The target is a type II toxin-antitoxin system VapC family toxin from Pseudonocardiaceae.

Target sequence: MIYLDSCAAIKLLVAEPESAALVDWLSGRESEVVMSSGLLRVELHRALHRIGAAADVVKQADQLLDGLHLRPIDAVLRDAARLDGQHLRSLDAIHLATALSSASAPTFVTYDTKLARHAHQAGLRVAAPGAPTAALPSEG

Starting minibinder sequence: MEEELLRRIAEAFAELYRAKVRWRAAPPGSREGERLGRERARKLAEFLRALFALREHRREARQ

Backbone model:
């Protein structure tokens, strides 16, 4: 199972340096369910609005969101509020709590190094396909 | 052509959506549900490749 945060998901809609590596990494895992939080619907559209994305990119964002397994935010609010991490931002806590709510622990895909550390400390596998490896905790 | 790439995205999405509907209809935690979940994941990968192809086409057109 794979969990995408907002910075990972935006790379699927907008060409960024890591986009090719992320698509290849996901294509190598075609048998795994890809999930996220319902929060992603807000985050993706806000990000696309900020960059002035074309109307078809906005439509493709809705198509992507409709294709993912999105968990309701309400189901994790208490857990998100109680997560350890003095500097864990509220929206990041929702993503992390959503990933931790899954019966099968997902690989947490993020390019935010602080969130990656929180996810690793919570016991999740972390991946950032195409990112410099020095930026993330590595297992080997 | 960009129009053909957009058509491919629409077709890949239609397949992804049908796979999602089938997966949602399966009993939670069942063997059938797991199999349908893998099919949905495969259709998602196909959709993502179609999206990437369009973005690479547009990127090349700007250079």
């Amino acid at each position: 199972m794979i969990y995408l945060d907002s910075c990972a998901a935006i790379k699927l809609l907008v060409a960024e340096p890591e986009s090719a590596a992320l698509v290849d990494w996901l294509s190598g895992r075609e048998s795994e369910v890809v999930m996220s939080s319902g929060l992603l619907r807000v985050e993706l559209h806000r990000a696309l609005h900020r960059i002035g994305a074309a109307a078809d990119v906005v439509k493709q964002a809705d198509q992507l969101l409709d294709g993912l397994h999105l968990r309701p935010i309400d189901a994790v609010l208490r857990d998100a509020a109680r997560l350890d991490g003095q500097h864990l931002r509220s929206l990041d806590a929702i993503h992390l709590a959503t990933a931790l709510s899954s019966a099968s622990a997902p690989t947490f895909v993020t390019y935010d190094t602080k969130l990656a550390r929180h996810a690793h400390q919570a016991g999740l596998r972390v991946a950032a396909p195409g990112a410099p490896t020095a930026a993330l905790p590595s297992e080997g | 052509m960009e129009e053909e790439l957009l058509r491919r995205i629409a077709e890949a999405f239609a397949e992804l959506y049908r796979a999602k509907v089938r997966w949602r209809a399966a009993p939670p935690g069942s063997r059938e549900g797991e199999r349908l979940g893998r099919e949905r994941a495969r259709k998602l990968a196909e959709f993502l490749r179609a999206l990437f192809a369009l973005r690479e086409h547009r990127r090349e057109a700007r250079q």

All structures here are computer models, and every effect on binding is predicted from them rather than measured.

The first step is R55M, in the binder's second helix. R55 lies against target residues L12 through A15 and hydrogen-bonds to the backbone of L12 and L13. The variant scores above the starting design and becomes the template for further changes. M55 gives up the hydrogen bonds but still touches L13, V14 and A15. This patch is nonpolar, so it may suit an uncharged, flexible side chain better than arginine.

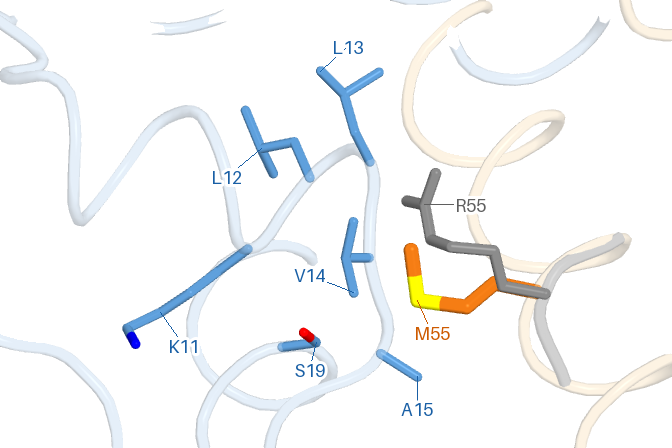
R55M beside target K11 through A15 and S19, with the old side chain in gray, the new one in orange and target residues in blue. In every panel, a dashed line is a polar contact in that particular model; a bond that most other predictions lack is treated as absent in the text.

In the first helix, F13L replaces a ring that rests on the target's Q63 and D66. The calculation strongly disfavors it. Leucine reaches Q63 but not D66, which suggests that the broad face of phenylalanine covers this polar surface in a way the smaller side chain cannot.

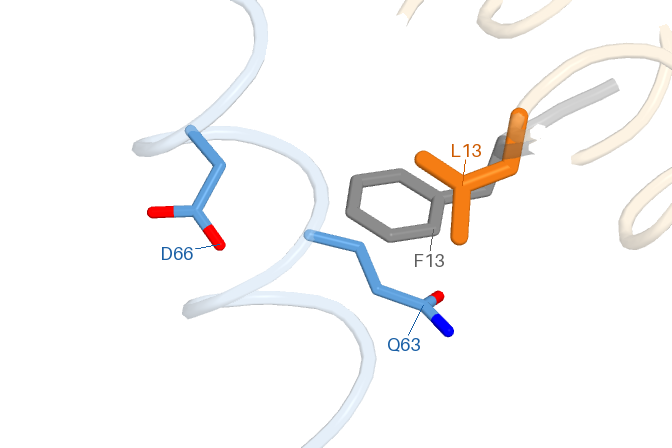
F13L with target Q63 and D66.

L44F enlarges a second-helix residue that touches V34, on a target strand. It scores about level with the template, so leucine stays. The ring keeps V34 and adds target L64, G67 and L68, while binder R40 loses its hydrogen bond to the L68 backbone. The gains and the loss may cancel.

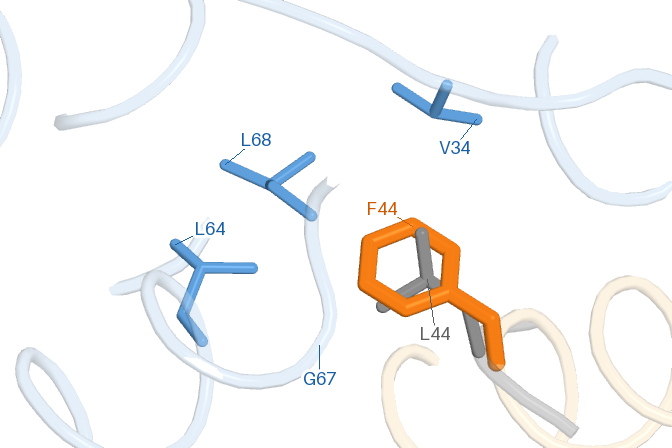
L44F among target V34, L64, G67 and L68.

The next step is R42K. Binder R42 leans on E30 in a target loop, and their backbones share a hydrogen bond. The prediction is essentially unchanged, and the substitution is not kept. Lysine loses the packing but preserves the hydrogen bond, which needs no particular side chain and may be the part that matters.

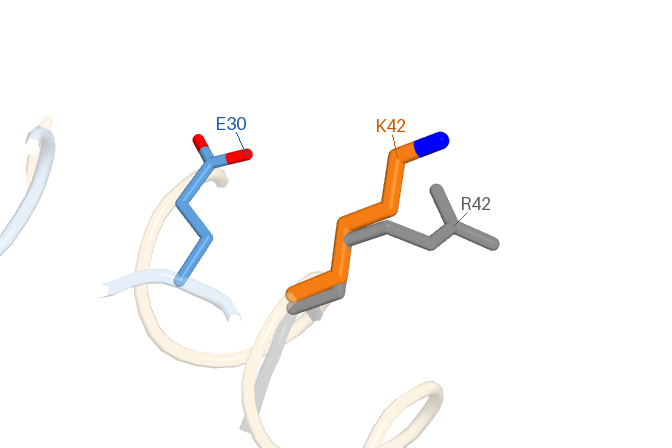
R42K next to target E30.

L16R puts a charge on the first helix where leucine sits over the target's G67. It comes out far behind in the prediction. Arginine still touches G67 and even hydrogen-bonds to the backbone of target Q63. Glycine has no side chain, so this is a place of close approach, and the new bond probably fails to repay the cost of pulling a charge out of water.

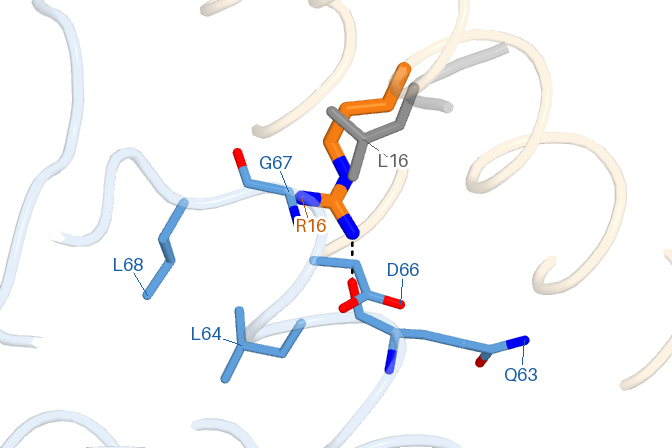
L16R with target Q63, L64, D66, G67 and L68.

Back on the second helix, L48V shortens a side chain that contacts target L12. This variant is expected to be a stronger binder, and V48 joins M55 in the template. Valine touches both L12 and V23 of the target, and binder A41 gains contact with target S31. The more compact residue may let the helix settle better against this nonpolar surface.

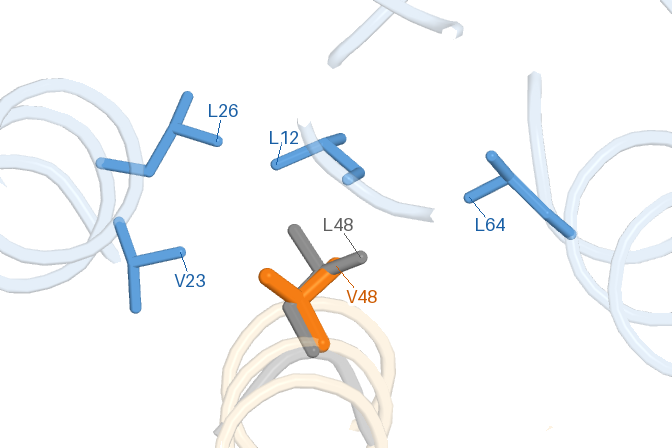
L48V among target L12, V23, L26 and L64.

R40E/L44R changes two positions a helical turn apart. Binder R40 hydrogen-bonds to the backbone of target G67 and L68 and lies against H69, while binder L44 touches target V34. The pair scores far below the template. The model cannot place this binder reliably, so there are no new contacts to read. An acid facing backbone carbonyls could be responsible, as could a charge in the nonpolar site by V34, but the step does not separate them.

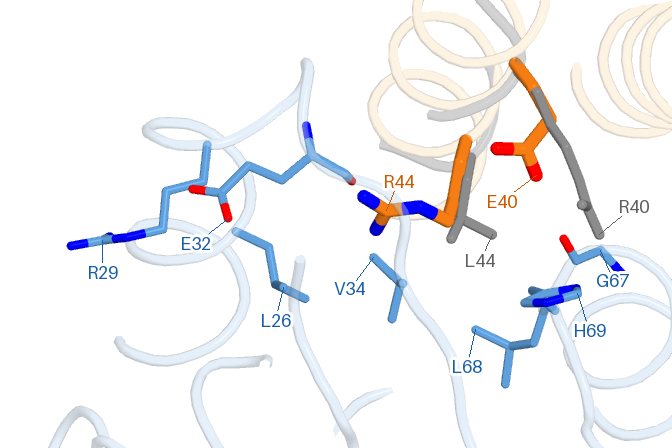
R40E/L44R laid onto the template's pose, with target L26, R29, E32, V34, G67, L68 and H69.

R40L/A41G replaces the same arginine along with its neighbor, an alanine that touches the target loop at S31 and E32. The calculation favors this pair, and both substitutions enter the template. The new residues only graze the target, L40 at V33 and G67, and G41 at E30 and E32. On the first helix, however, binder K20 gains a hydrogen bond to the backbone of target L68, and binder W23 gains contact with target V33 and H69. Trimming the second helix may give the first room to engage, though neither substitution can be credited alone.

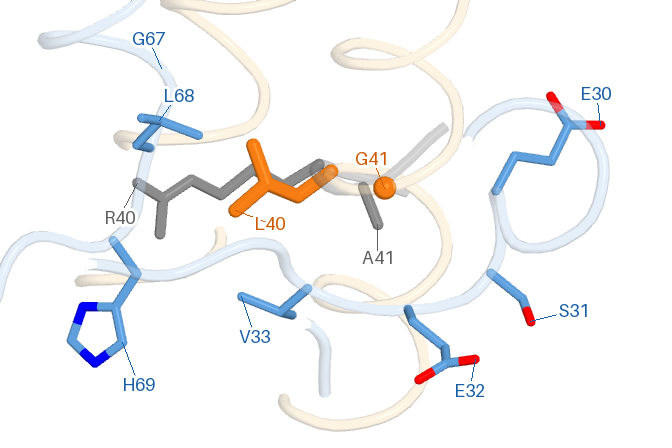
R40L/A41G with target E30 through V33 and G67 through H69.

L40F/F52Y puts a ring in place of that lightly engaged leucine and adds a hydroxyl to F52, which lies along target S19, A20 and V23. The prediction is roughly a tie, leaving the template as it is. Y52 keeps the same partners, and F40 rests against target V33, G67 and H69. The added contact brings no clear benefit, unless one substitution is masking the other.

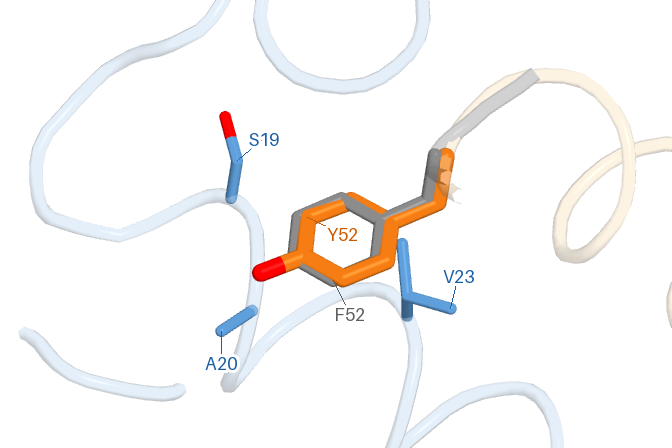
F52Y beside target S19, A20 and V23.

Near the binder's N-terminus, L6M alters a residue that only brushes target D56 and Q60. The calculation has no real preference, and leucine is retained. Methionine makes the same faint contacts, as might be expected at the edge of an interface.

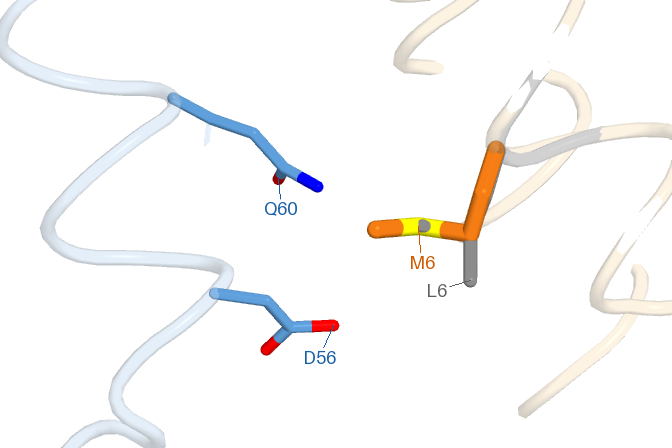
L6M near target D56 and Q60.

L51F/L54F introduces two rings on the second helix, where L51 contacts target Q60 and L54 just reaches it. The variant is expected to be a much weaker binder. F51 adds contact with target L12 and L13, while F54 only skims D56 and Q60. Elsewhere, binder F13 loses target D66 and binder L44 loses target L68. The extra bulk may shift the binder enough to loosen its fit farther along.

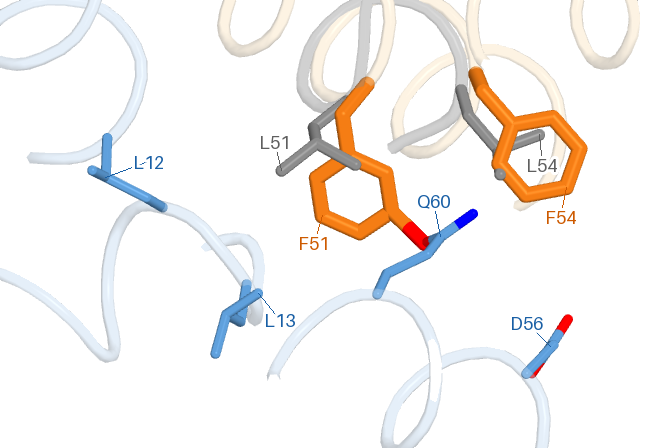
L51F/L54F with target L12, L13, D56 and Q60.

R38Q removes a positive charge from a second-helix residue that touches target S31. It scores about the same as the template and is not carried forward. Glutamine also touches S31, so this contact does not seem to depend on charge.

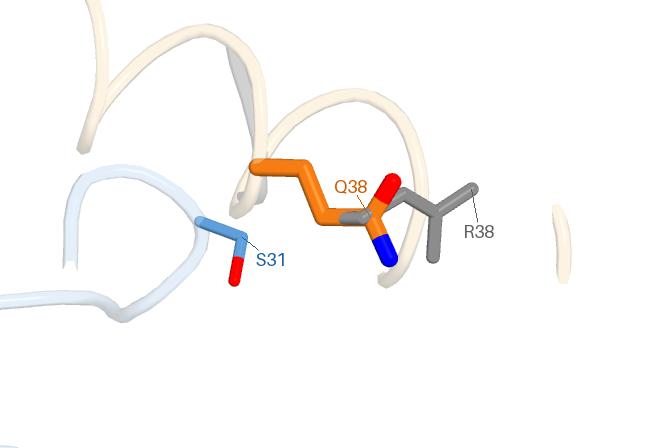
R38Q next to target S31.

With L16I, the binder's leucine over target G67 is exchanged for its isomer. The variant comes out behind in the prediction. Isoleucine still touches G67, so the contacts do not explain the drop. One possibility is that branching next to the backbone fits poorly where the two helices come close.

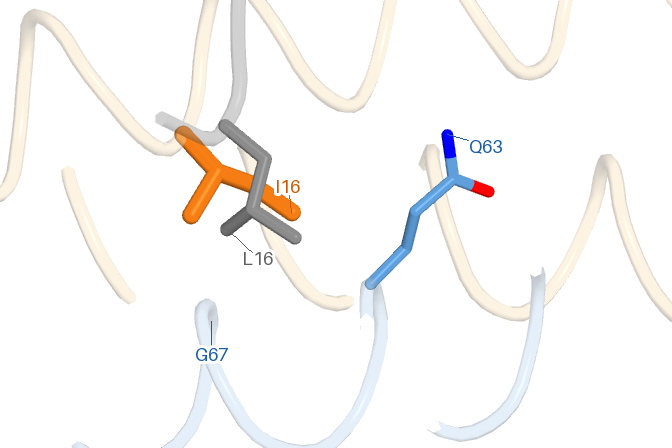
L16I beside target Q63 and G67.

L16F offers the same target glycine an aromatic ring in place of leucine. It is neither favored nor disfavored to any clear degree, and L16 remains. The ring maintains contact with G67. Taken together, the variants here suggest that the site accepts nonpolar side chains of different sizes, provided they do not branch at the first carbon.

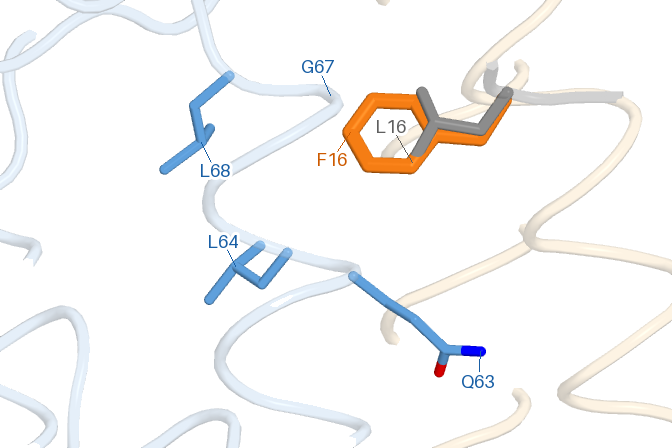
L16F with target Q63, L64, G67 and L68.

I9F enlarges a first-helix residue that, in the current template, has only glancing contact with target Q60 and Q63. It scores below the template. The ring lies more fully against both glutamines, but binder R49 loses its salt bridge to target E30. The bulk may nudge the binder out of position, at a cost that is not offset even though binder E2 no longer sits near the like charge of target D56.

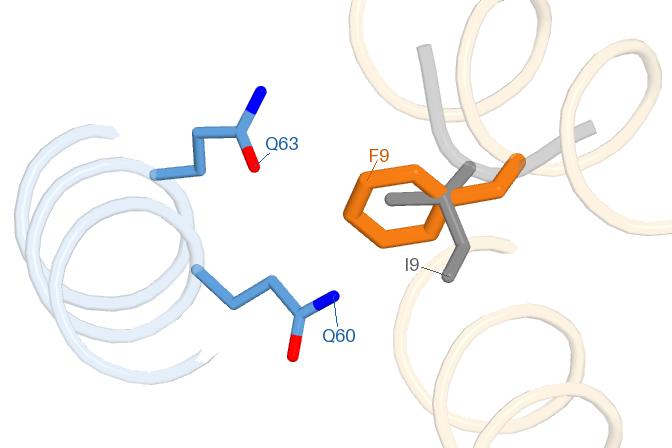
I9F beside target Q60 and Q63.

L44G/R49N removes the side chain that touches target V34 and L68, and shortens the arginine that hydrogen-bonds to target S27 and pairs with E30. The calculation heavily disfavors the combination, and no dependable bound arrangement emerges. Lost nonpolar contact, a lost salt bridge and glycine's tendency to loosen a helix are all plausible causes that cannot be told apart here.

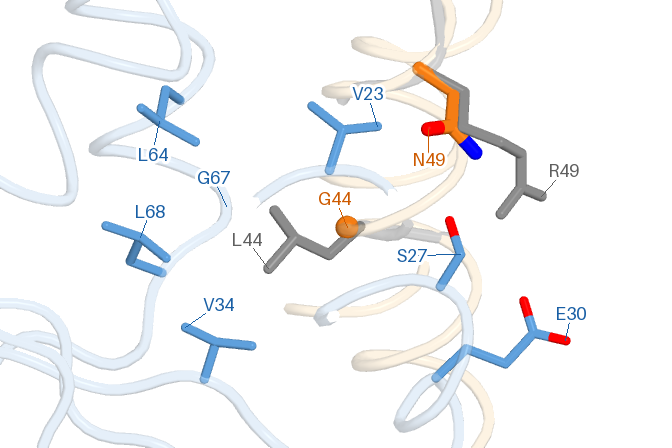
L44G/R49N laid onto the template's pose, with target V23, S27, E30, V34, L64, G67 and L68.

The best design overall carries R40L/A41G/L48V/R55M. It scores far above the starting design, and its interface is modelled with confidence.

Final sequence: MEEELLRRIAEAFAELYRAKVRWRAAPPGSREGERLGRELGRKLAEFVRALFALMEHRREARQ

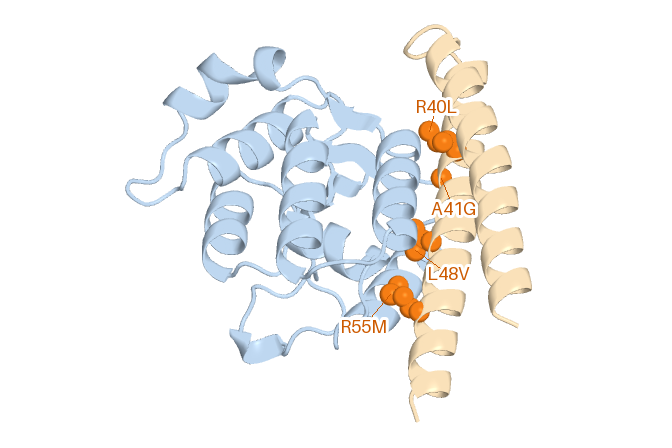
The final complex, with the target in pale blue, the binder in pale orange and the side chains changed by R40L/A41G/L48V/R55M as orange spheres.

Against this target, the predictions favor a second helix with a nonpolar face of well-matched size. That means methionine at binder position 55 against target L12 through A15, and a compact valine at 48 against L12 and V23. Binder L44, F47, L51 and F52 complete that face in the model. Around it, binder R49 and R58 form salt bridges with target E30 and D56, although neither was changed on its own.

On the first helix, the predictions favor phenylalanine at 13 over target Q63 and D66, and leucine or phenylalanine at 16 over G67. They also favor leucine and glycine together at binder positions 40 and 41, a pairing that seems to help binder K20 reach the target backbone and binder W23 reach target V33 and H69. Positions 6, 38 and 42 tolerate the mild substitutions tried.

The changes to avoid, by the same calculations, are arginine or isoleucine at 16, leucine at 13, phenylalanine at 9 or at 51 and 54 together, and the pairs R40E/L44R and L44G/R49N. Larger rings often add contacts without improving the predicted binding, so this surface appears to reward fit more than bulk.